Fitting a nanobody to a Bacteroidota 8-oxo-dGTP diphosphatase

How does a binder fit a surface where acidic, basic and hydrophobic side chains lie close together? A charge that attracts one neighbour may repel the next, and a polar group taken out of water needs a new partner. This site on 8-oxo-dGTP diphosphatase from Bacteroidota poses that problem to a nanobody.

Target sequence: MKNAIKVACAIIAIDHKFLVVQRSESMNLPLKWEFPGGKIELNETEEECVLREIEEELNIEVTLVKRLTSSFFEYPNIAIELIPFLANYEKGEIKLKEHKQYILLNKKELIRLDWADADLPIVKELQEL

Starting nanobody: QLQLVESGGGLVQPGGSLRLSCEASGFTFSRSYMGWYRQAPGKQRELVAFILSGGGTYYADSVKGRFTISRDNAKNTVYLQMNSLRPEDTAIYYCAKERSGRSSGFDADAQYWGKGTPVTVSS

Modelled complex:
């Protein structure tokens, strides 16, 4: 736990559904589903990171609504802290940079996806909101 | 065309130092995350260190405090300064271009690999 990577992600609401993305076959954790986001840069806030990453990965703009509870996950040599933000879609055409596909799902349907381990606690918290 | 060319490996005594370099081409280096991995004989390739485009660094526990990753965007080069080398650091060291986004530099998130540069630490 000495060397945790901080990763911010967005739970993006569009027309009462949530945007989720699928990892490609060539990625670590292939074909798992995740909320889009990325690693926090030096001298970057959590909020700045998620806005930057969503524009980079999806080509869209969002506004942040609320930070949810961090999810912690340990790999053998390094740990991650996944920091989720509830967000609203504002504009732009969705264009995936590296993910295989995206889907828009109702809140109740989210639990059916094969989530990356770090994302599952976030999905469960979202179900209770 | 994407290329990653490592150099600086060699034979060194325990307690010695080496500096590895990796010159990159064929992509926008200044916006990319870069990593160093190593593979010892009979073992799986493992993460050593990675560096974000903005300069944030992360290290495997086994090398933290001894190794330093850095980058020079003007030269499209990433470095690994290896100090206080131990026999267990013996491996082929690979430069890698990391995937952006949520993927950590943790095992197998590298997008492209160099050919590697061998490092041997023995007395």
């Amino acid at each position: 736990m000495k060397n945790a990577i901080k990763v911010a992600c967005a739970i993006i609401a569009i027309d009462h559904k949530f945007l989720v993305v699928q990892r490609s076959e060539s990625m670590n954790l292939p074909l798992k589903w995740e909320f889009p986001g990325g690693k926090i840069e030096l001298n970057e806030t959590e909020e700045e990171c998620v806005l930057r990453e969503i524009e980079e990965e999806l080509n869209i703009e969002v506004t942040l609504v609320k930070r949810l509870t961090s999810s912690f996950f340990e790999y053998p040599n390094i740990a991650i802290e996944l920091i989720p933000f509830l967000a609203n879609y504002e504009k732009g055409e969705i264009k995936l940079k590296e993910h295989k596909q995206y889907i828009l799902l109702n809140k109740k349907e989210l639990i059916r996806l094969d989530w990356a381990d770090a994302d599952l606690p976030i999905v469960k918290e979202l179900q209770e909101l | 065309q994407l290329q990653l060319v490592e150099s600086g490996g060699g034979l060194v005594q325990p307690g010695g130092s080496l500096r590895l370099s990796c010159e990159a081409s064929g992509f926008t280096f200044s916006r990319s995350y870069m990593g160093w991995y190593r593979q010892a004989p009979g073992k799986q390739r493992e993460l050593v260190a990675f560096i974000l485009s903005g300069g944030g660094t992360y290290y495997a526990d086994s090398v933290k405090g001894r190794f330093t990753i850095s980058r020079d965007n003007a030269k499209n080069t990433v470095y690994l300064q290896m100090n206080s080398l131990r026999p267990e650091d013996t491996a082929i060291y690979y430069c890698a271009k990391e995937r952006s986004g949520r993927s950590s530099g943790f095992d197998a998130d590298a997008q492209y690999w160099g050919k590697g540069t061998p490092v041997t630490v023995s007395s």

Every structure here is computed, and each swap's effect is inferred from the predicted interface rather than measured. Residues are numbered sequentially along each chain, not by an antibody scheme, and CDR1, CDR2 and CDR3 are the nanobody's binding loops. Each design is made from, and compared with, the best so far, called the parent.

1. Q: Is predicted binding gained or reduced with S103R in CDR3? A: Reduced. Ser103 hydrogen-bonds to target Arg23. Arg103 instead forms salt bridges with target Glu34 and Asp119 and lies against Val7, Gly37 and Leu82, the pocket that binder Arg102 fills in the parent. Arg102 loses its contact with target Val7, and binder Arg99 and Ser100 lose hydrogen bonds. The adjacent arginines appear to compete for one site. The starting nanobody remains the parent.

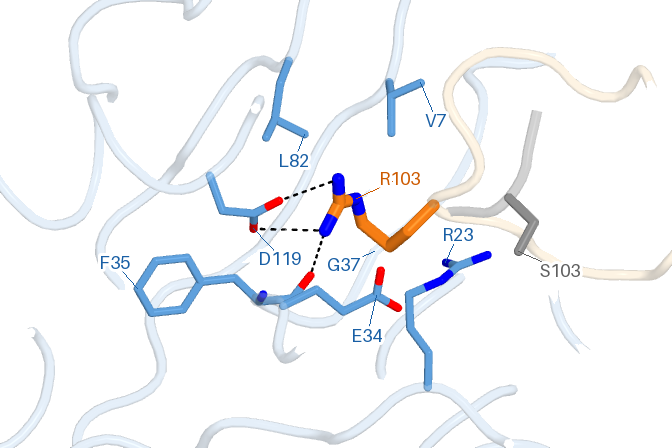
S103R, with the old side chain in gray, the new one in orange, and target residues including Arg23, Glu34 and Asp119 in blue. Only one of the repeated predictions is pictured each time, with dashes for its possible hydrogen bonds; the description keeps to bonds found in a majority of the models.

2. Q: Will R102I/Q111I in CDR3 let the binder engage the target more strongly? A: No, less strongly, by prediction. Arg102 pairs with target Glu34 and Asp119 and hydrogen-bonds to the backbone of Phe35. Ile102 merely rests against target Met27. Binder position 111 has little contact before or after, so leaving the acidic pocket without its positive charge is the likelier cause, though neither swap is tested alone.

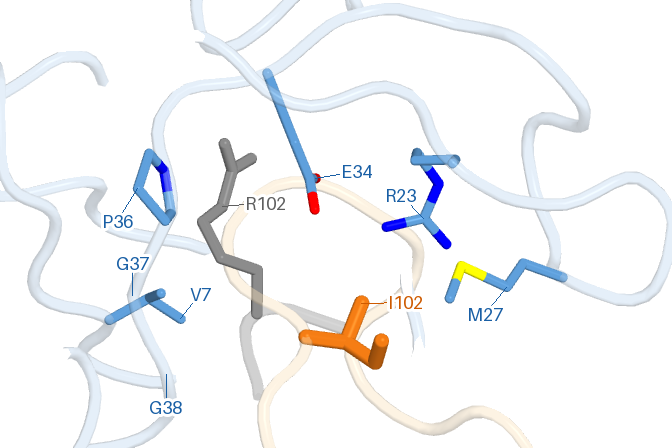
R102I, shown with target Val7, Arg23, Met27, Glu34 and Gly37.

3. Q: What impact does L52Y in CDR2 have on binding strength? A: Predicted strength decreases. Both leucine and tyrosine lie against target Lys39 and Glu41, and binder Tyr33 even gains a contact with that glutamate. The contacts do not explain the decline.

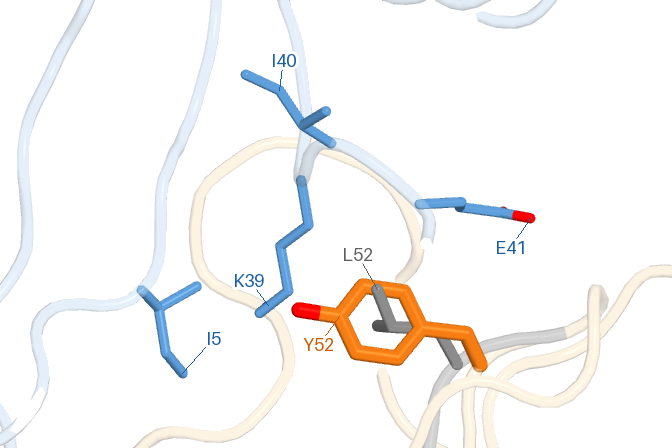
L52Y beside target Ile5, Lys39, Ile40 and Glu41.

4. Q: Is modelled binding gained or reduced with S103A/S104D/F106I in CDR3? A: Gained. Ala103 gives up serine's hydrogen bond to target Arg23 and settles against Ile5 and Lys39. Where Ser104 only grazes the surface, Asp104 forms a salt bridge with target Arg23, bonds through its backbone to Asn28 and touches Leu29 and Tyr75, although it nears the acidic Glu34 and Asp119. Position 106 loses contact with target Tyr75, and its backbone bond moves from Asn28 to Asn77. The loop plausibly matches the mixed surface better, but no single swap can take the credit. This design becomes the parent.

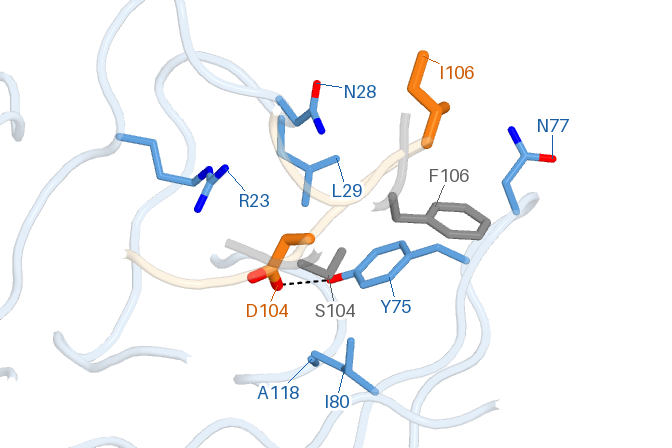
S104D and F106I near target Arg23, Asn28, Leu29, Tyr75 and Asn77, with the old binder laid onto the new pose.

5. Q: Will Y33N/G101W let the binder engage the target more strongly? A: No, far less strongly in the prediction. In the parent, Tyr33 of CDR1 touches target Lys39 and hydrogen-bonds to Glu41, while the backbone of Gly101 in CDR3 bonds to target Lys39. The variant cannot be placed reliably, so its contacts are unknown. Tryptophan may be too bulky here, though losing the tyrosine could also matter.

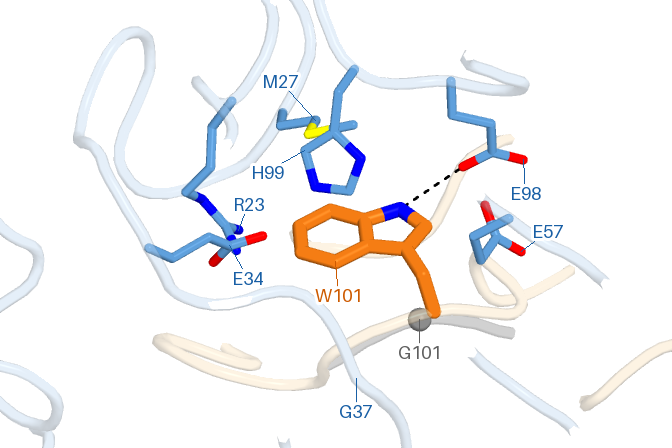
G101W, drawn with target residues including Arg23, Met27, Glu34 and Glu57.

6. Q: How does R99K/Q111Y in CDR3 affect binding strength? A: Computed strength decreases sharply. Lys99 keeps arginine's contacts with target Ser26, Met27 and Lys39 but lacks its salt bridge to Glu98. Tyr111, like the glutamine before it, finds no lasting partner, and binder Lys64 and Asp109 each lose a hydrogen bond. Arginine's broad charged tip may reach partners that lysine cannot, although the second swap clouds that inference.

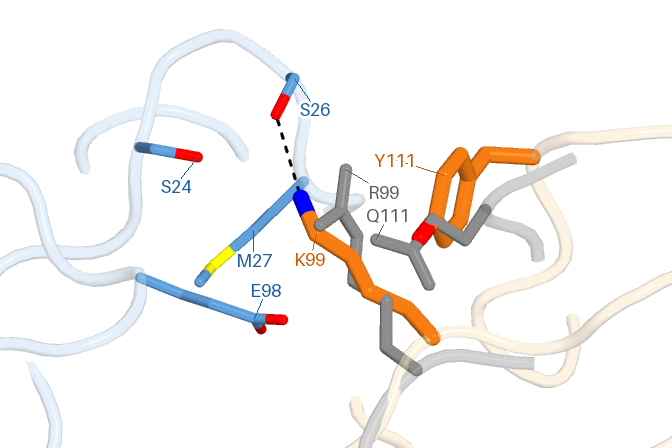
R99K and Q111Y, with target Ser24, Ser26, Met27 and Glu98.

7. Q: Is predicted binding gained or reduced with G105W in CDR3? A: Reduced. Gly105 only brushes the target, whereas Trp105 leans on target Leu29. However, binder Ala103 loses its packing and Asp104 loses its salt bridge to target Arg23. The large ring seems to buy one contact by unsettling its neighbours.

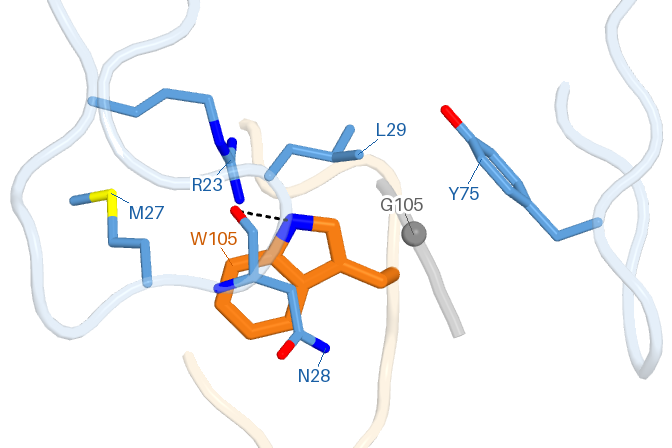
G105W among target Arg23, Met27, Asn28, Leu29 and Tyr75.

8. Q: Will D107V in CDR3 let the binder hold the target more strongly? A: No, a weaker hold is predicted. Asp107 hydrogen-bonds to target Asn28 through both side chain and backbone. Val107 trades these bonds for hydrophobic contact with target Ile5 and Ile78, while binder Arg99 loses its salt bridge and Phe50 and Ala103 lose some packing. The new contact apparently does not repay those losses.

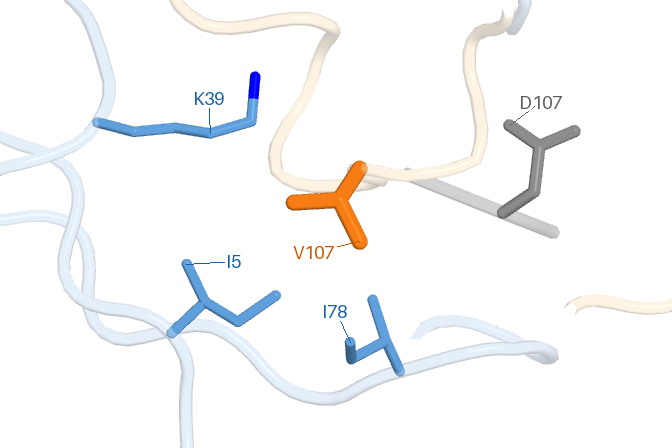
D107V near target Ile5, Lys39 and Ile78, with the old binder overlaid on the new pose.

9. Q: What does D104V/G105D/I106F in CDR3 do to binding strength? A: Modelled strength decreases greatly. Val104 still touches target Leu29 and Tyr75 but cannot form aspartate's salt bridge with Arg23. Asp105 picks up hydrogen bonds to target Asn28 and Asn77. Phe106 exchanges a backbone bond to target Asn77 for packing against Ile5, Lys39 and Ile78. Moving the negative charge one position along may be costly, but three simultaneous swaps leave the cause open.

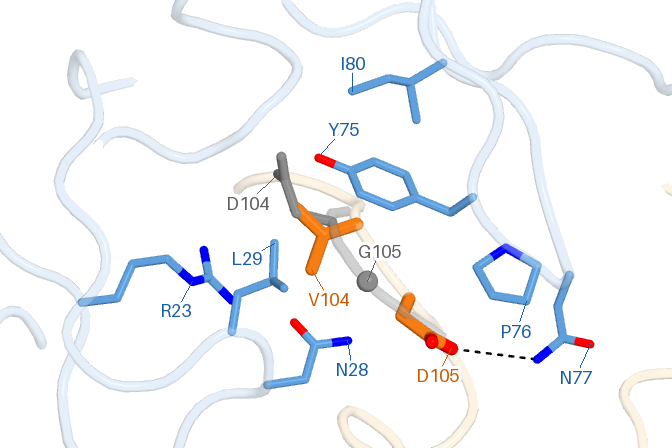
D104V and G105D, with target residues including Arg23, Asn28, Tyr75 and Asn77.

10. Q: Is computed binding gained or reduced with G101P/G105S in CDR3? A: Greatly reduced. No trustworthy arrangement of the complex emerges. Gly101 bonds through its backbone to target Lys39 in the parent, and proline both restricts the backbone and removes its amide hydrogen. The loop may need glycine's freedom at 101, at the lightly contacting 105, or at both.

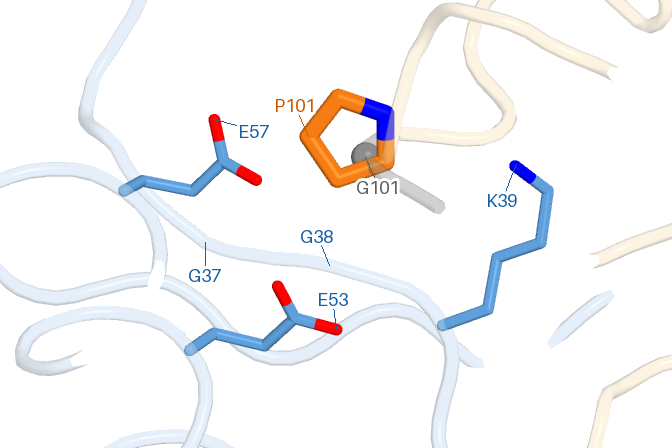
G101P, drawn with target Gly37, Gly38, Lys39, Glu53 and Glu57.

11. Q: Will G56R in CDR2 let the binder engage the target more strongly? A: Yes, more strongly, as modelled. Gly56 scarcely reaches target Leu42. Arg56 lies along target Glu41 and Leu42 and hydrogen-bonds to the backbone of Ile40 and Glu41. Binder Tyr58 gains a bond to the backbone of target Lys6, while binder Lys64 loses one to target Asn3. A long hydrogen-bond donor probably suits these backbone carbonyls. This design becomes the parent.

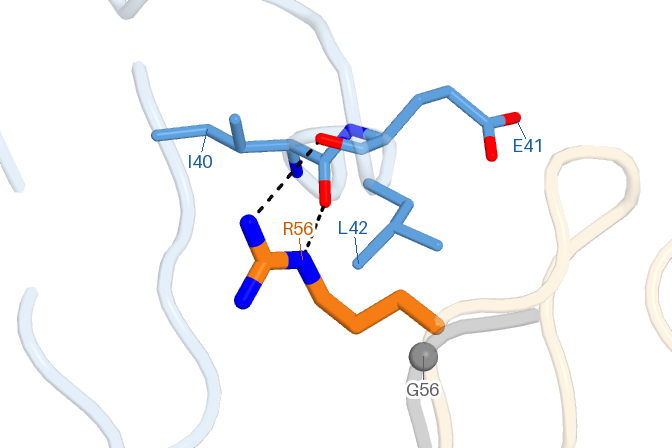
G56R beside target Ile40, Glu41 and Leu42.

12. Q: What impact does Y33D in CDR1 have on binding strength? A: Predicted strength is essentially unaffected. Asp33 gains a salt bridge with target Lys39, but gives up tyrosine's contacts with target Glu41 and puts a like charge near it. Attraction and repulsion may roughly cancel. The parent keeps Tyr33.

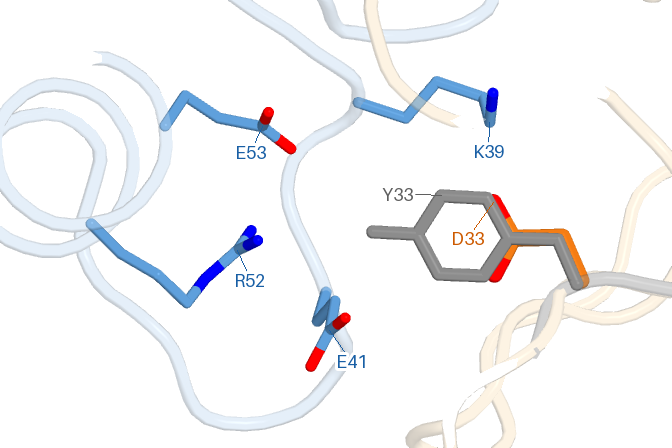
Y33D, with target Lys39, Glu41, Arg52 and Glu53.

13. Q: Is predicted binding gained or reduced with D104G/G105A/D107V in CDR3? A: Reduced. Both aspartates hydrogen-bond to target Asn28 in the parent, Asp104 through its backbone. In the variant the binder shifts: the Gly104 backbone bonds to target Lys39, Ala105 meets target Val7, and Val107 meets target Tyr75 and Ile78. Binder Arg99 and Gly101 lose their backbone bonds to target Lys39. The aspartates may help keep the loop in register.

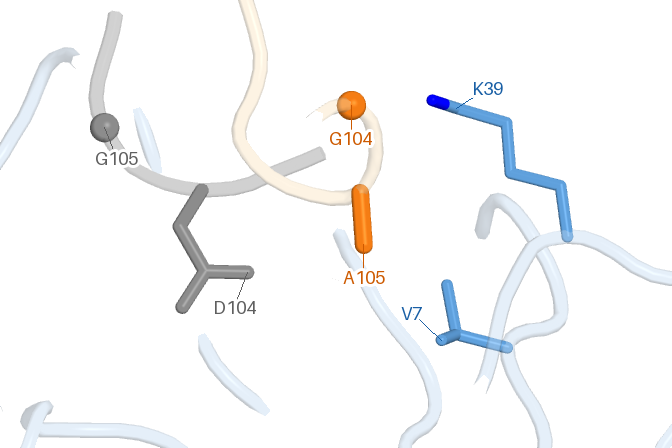
D104G and G105A near target Val7 and Lys39, with the old binder laid onto the new pose.

14. Q: Will D107V alone, now alongside binder Arg56, let the binder engage more strongly? A: No, the prediction is again weaker. This time Val107 finds no stable partner to replace aspartate's hydrogen bond to target Asn28. Binder Asp104 also loses its bond to that asparagine, and Arg99 its salt bridge, suggesting that Asp107 supports contacts beyond its own.

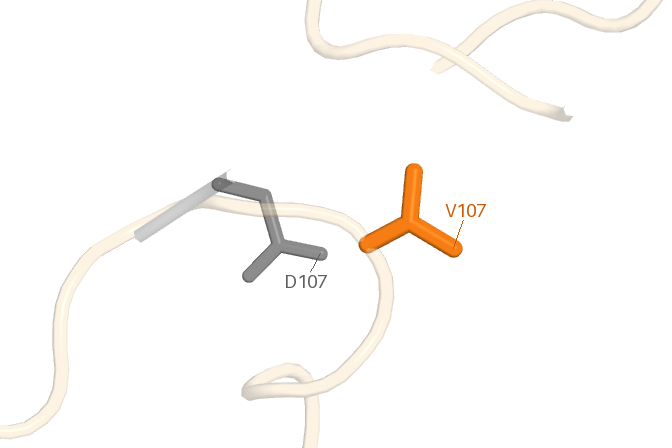
D107V, with the old binder overlaid on the new pose and no target residue near enough to draw.

15. Q: How does D107S in CDR3 affect binding strength? A: Expected strength decreases. Serine is polar, yet it only skims target Asn28 and Asn77 and does not reproduce aspartate's hydrogen bond. Together with the valine results, this suggests that the position needs aspartate's reach or charge.

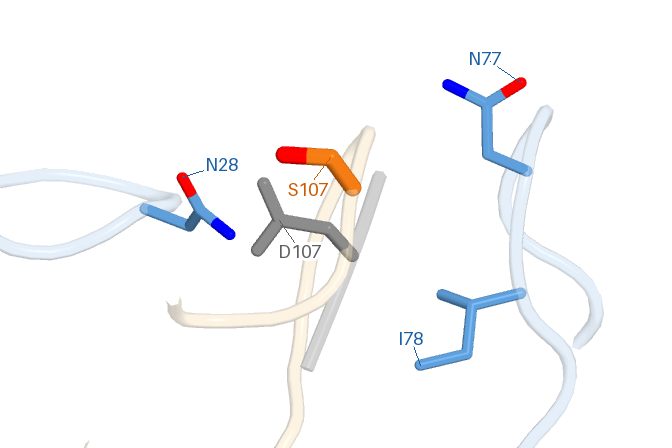
D107S near target Asn28, Asn77 and Ile78.

16. Q: Is modelled binding gained or reduced with G54R/Q111E, in CDR2 and CDR3 respectively? A: Gained. Arg54 keeps glycine's backbone bond to target Glu41 and adds packing against it, despite approaching the positive target Arg52. Glu111 turns a faint contact with target Glu98 into a close pair of like charges. The added packing may help, but the contacts explain the gain only partly, and neither swap is isolated. Both are kept.

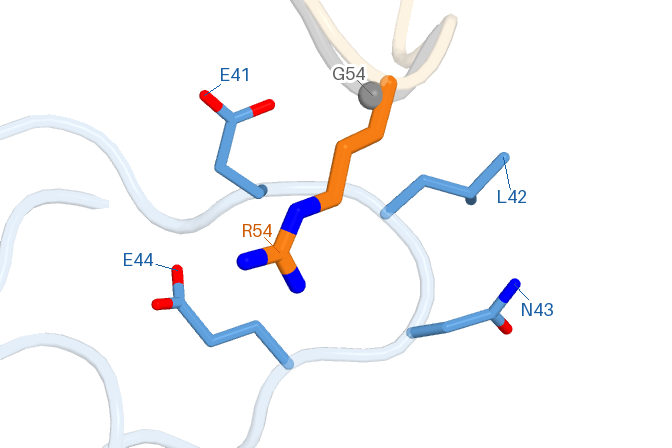
G54R beside target Glu41, Leu42, Asn43 and Glu44.

Design 16 is the best overall. It carries G54R/G56R/S103A/S104D/F106I/Q111E, has a confidently modelled interface, and is predicted to bind far better than the starting nanobody.

Final sequence: QLQLVESGGGLVQPGGSLRLSCEASGFTFSRSYMGWYRQAPGKQRELVAFILSRGRTYYADSVKGRFTISRDNAKNTVYLQMNSLRPEDTAIYYCAKERSGRADGIDADAEYWGKGTPVTVSS

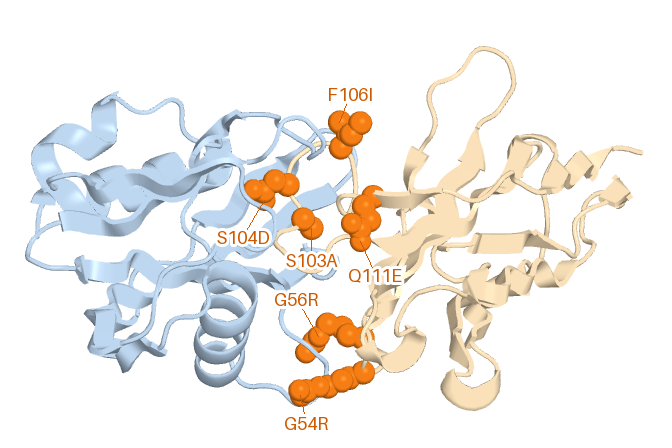
The whole final complex, with the target in pale blue, the binder in pale orange, and side chains that differ from the start as orange spheres.

What, then, does this target want? In CDR3, the predictions favor one arginine, at 102, in the acidic pocket of target Glu34 and Asp119, and another at 99 reaching target Ser26 and Glu98. They favor aspartates at 104, 107 and 109 around target Arg23 and Asn28, in a loop that has Ala103 and Ile106 and keeps glycine at 101 and 105. Several of these preferences rest on combined swaps, and Asp109 on its contacts alone.

Along target Lys39 to Leu42, the predictions favor leucine over tyrosine at binder position 52 and a backbone-binding arginine at 56, with Arg54 supported only in company with Glu111. Binder position 33 accepts tyrosine or aspartate, while the unvaried Phe50 and Tyr58 cover target Ile5.

The predictions argue against a competing arginine at 103, bulk at 105, valine or serine at 107, and probably bulky or rigid residues at 101. In CDR3 especially, a new hydrophobic contact tends not to make up for the polar bonds it displaces.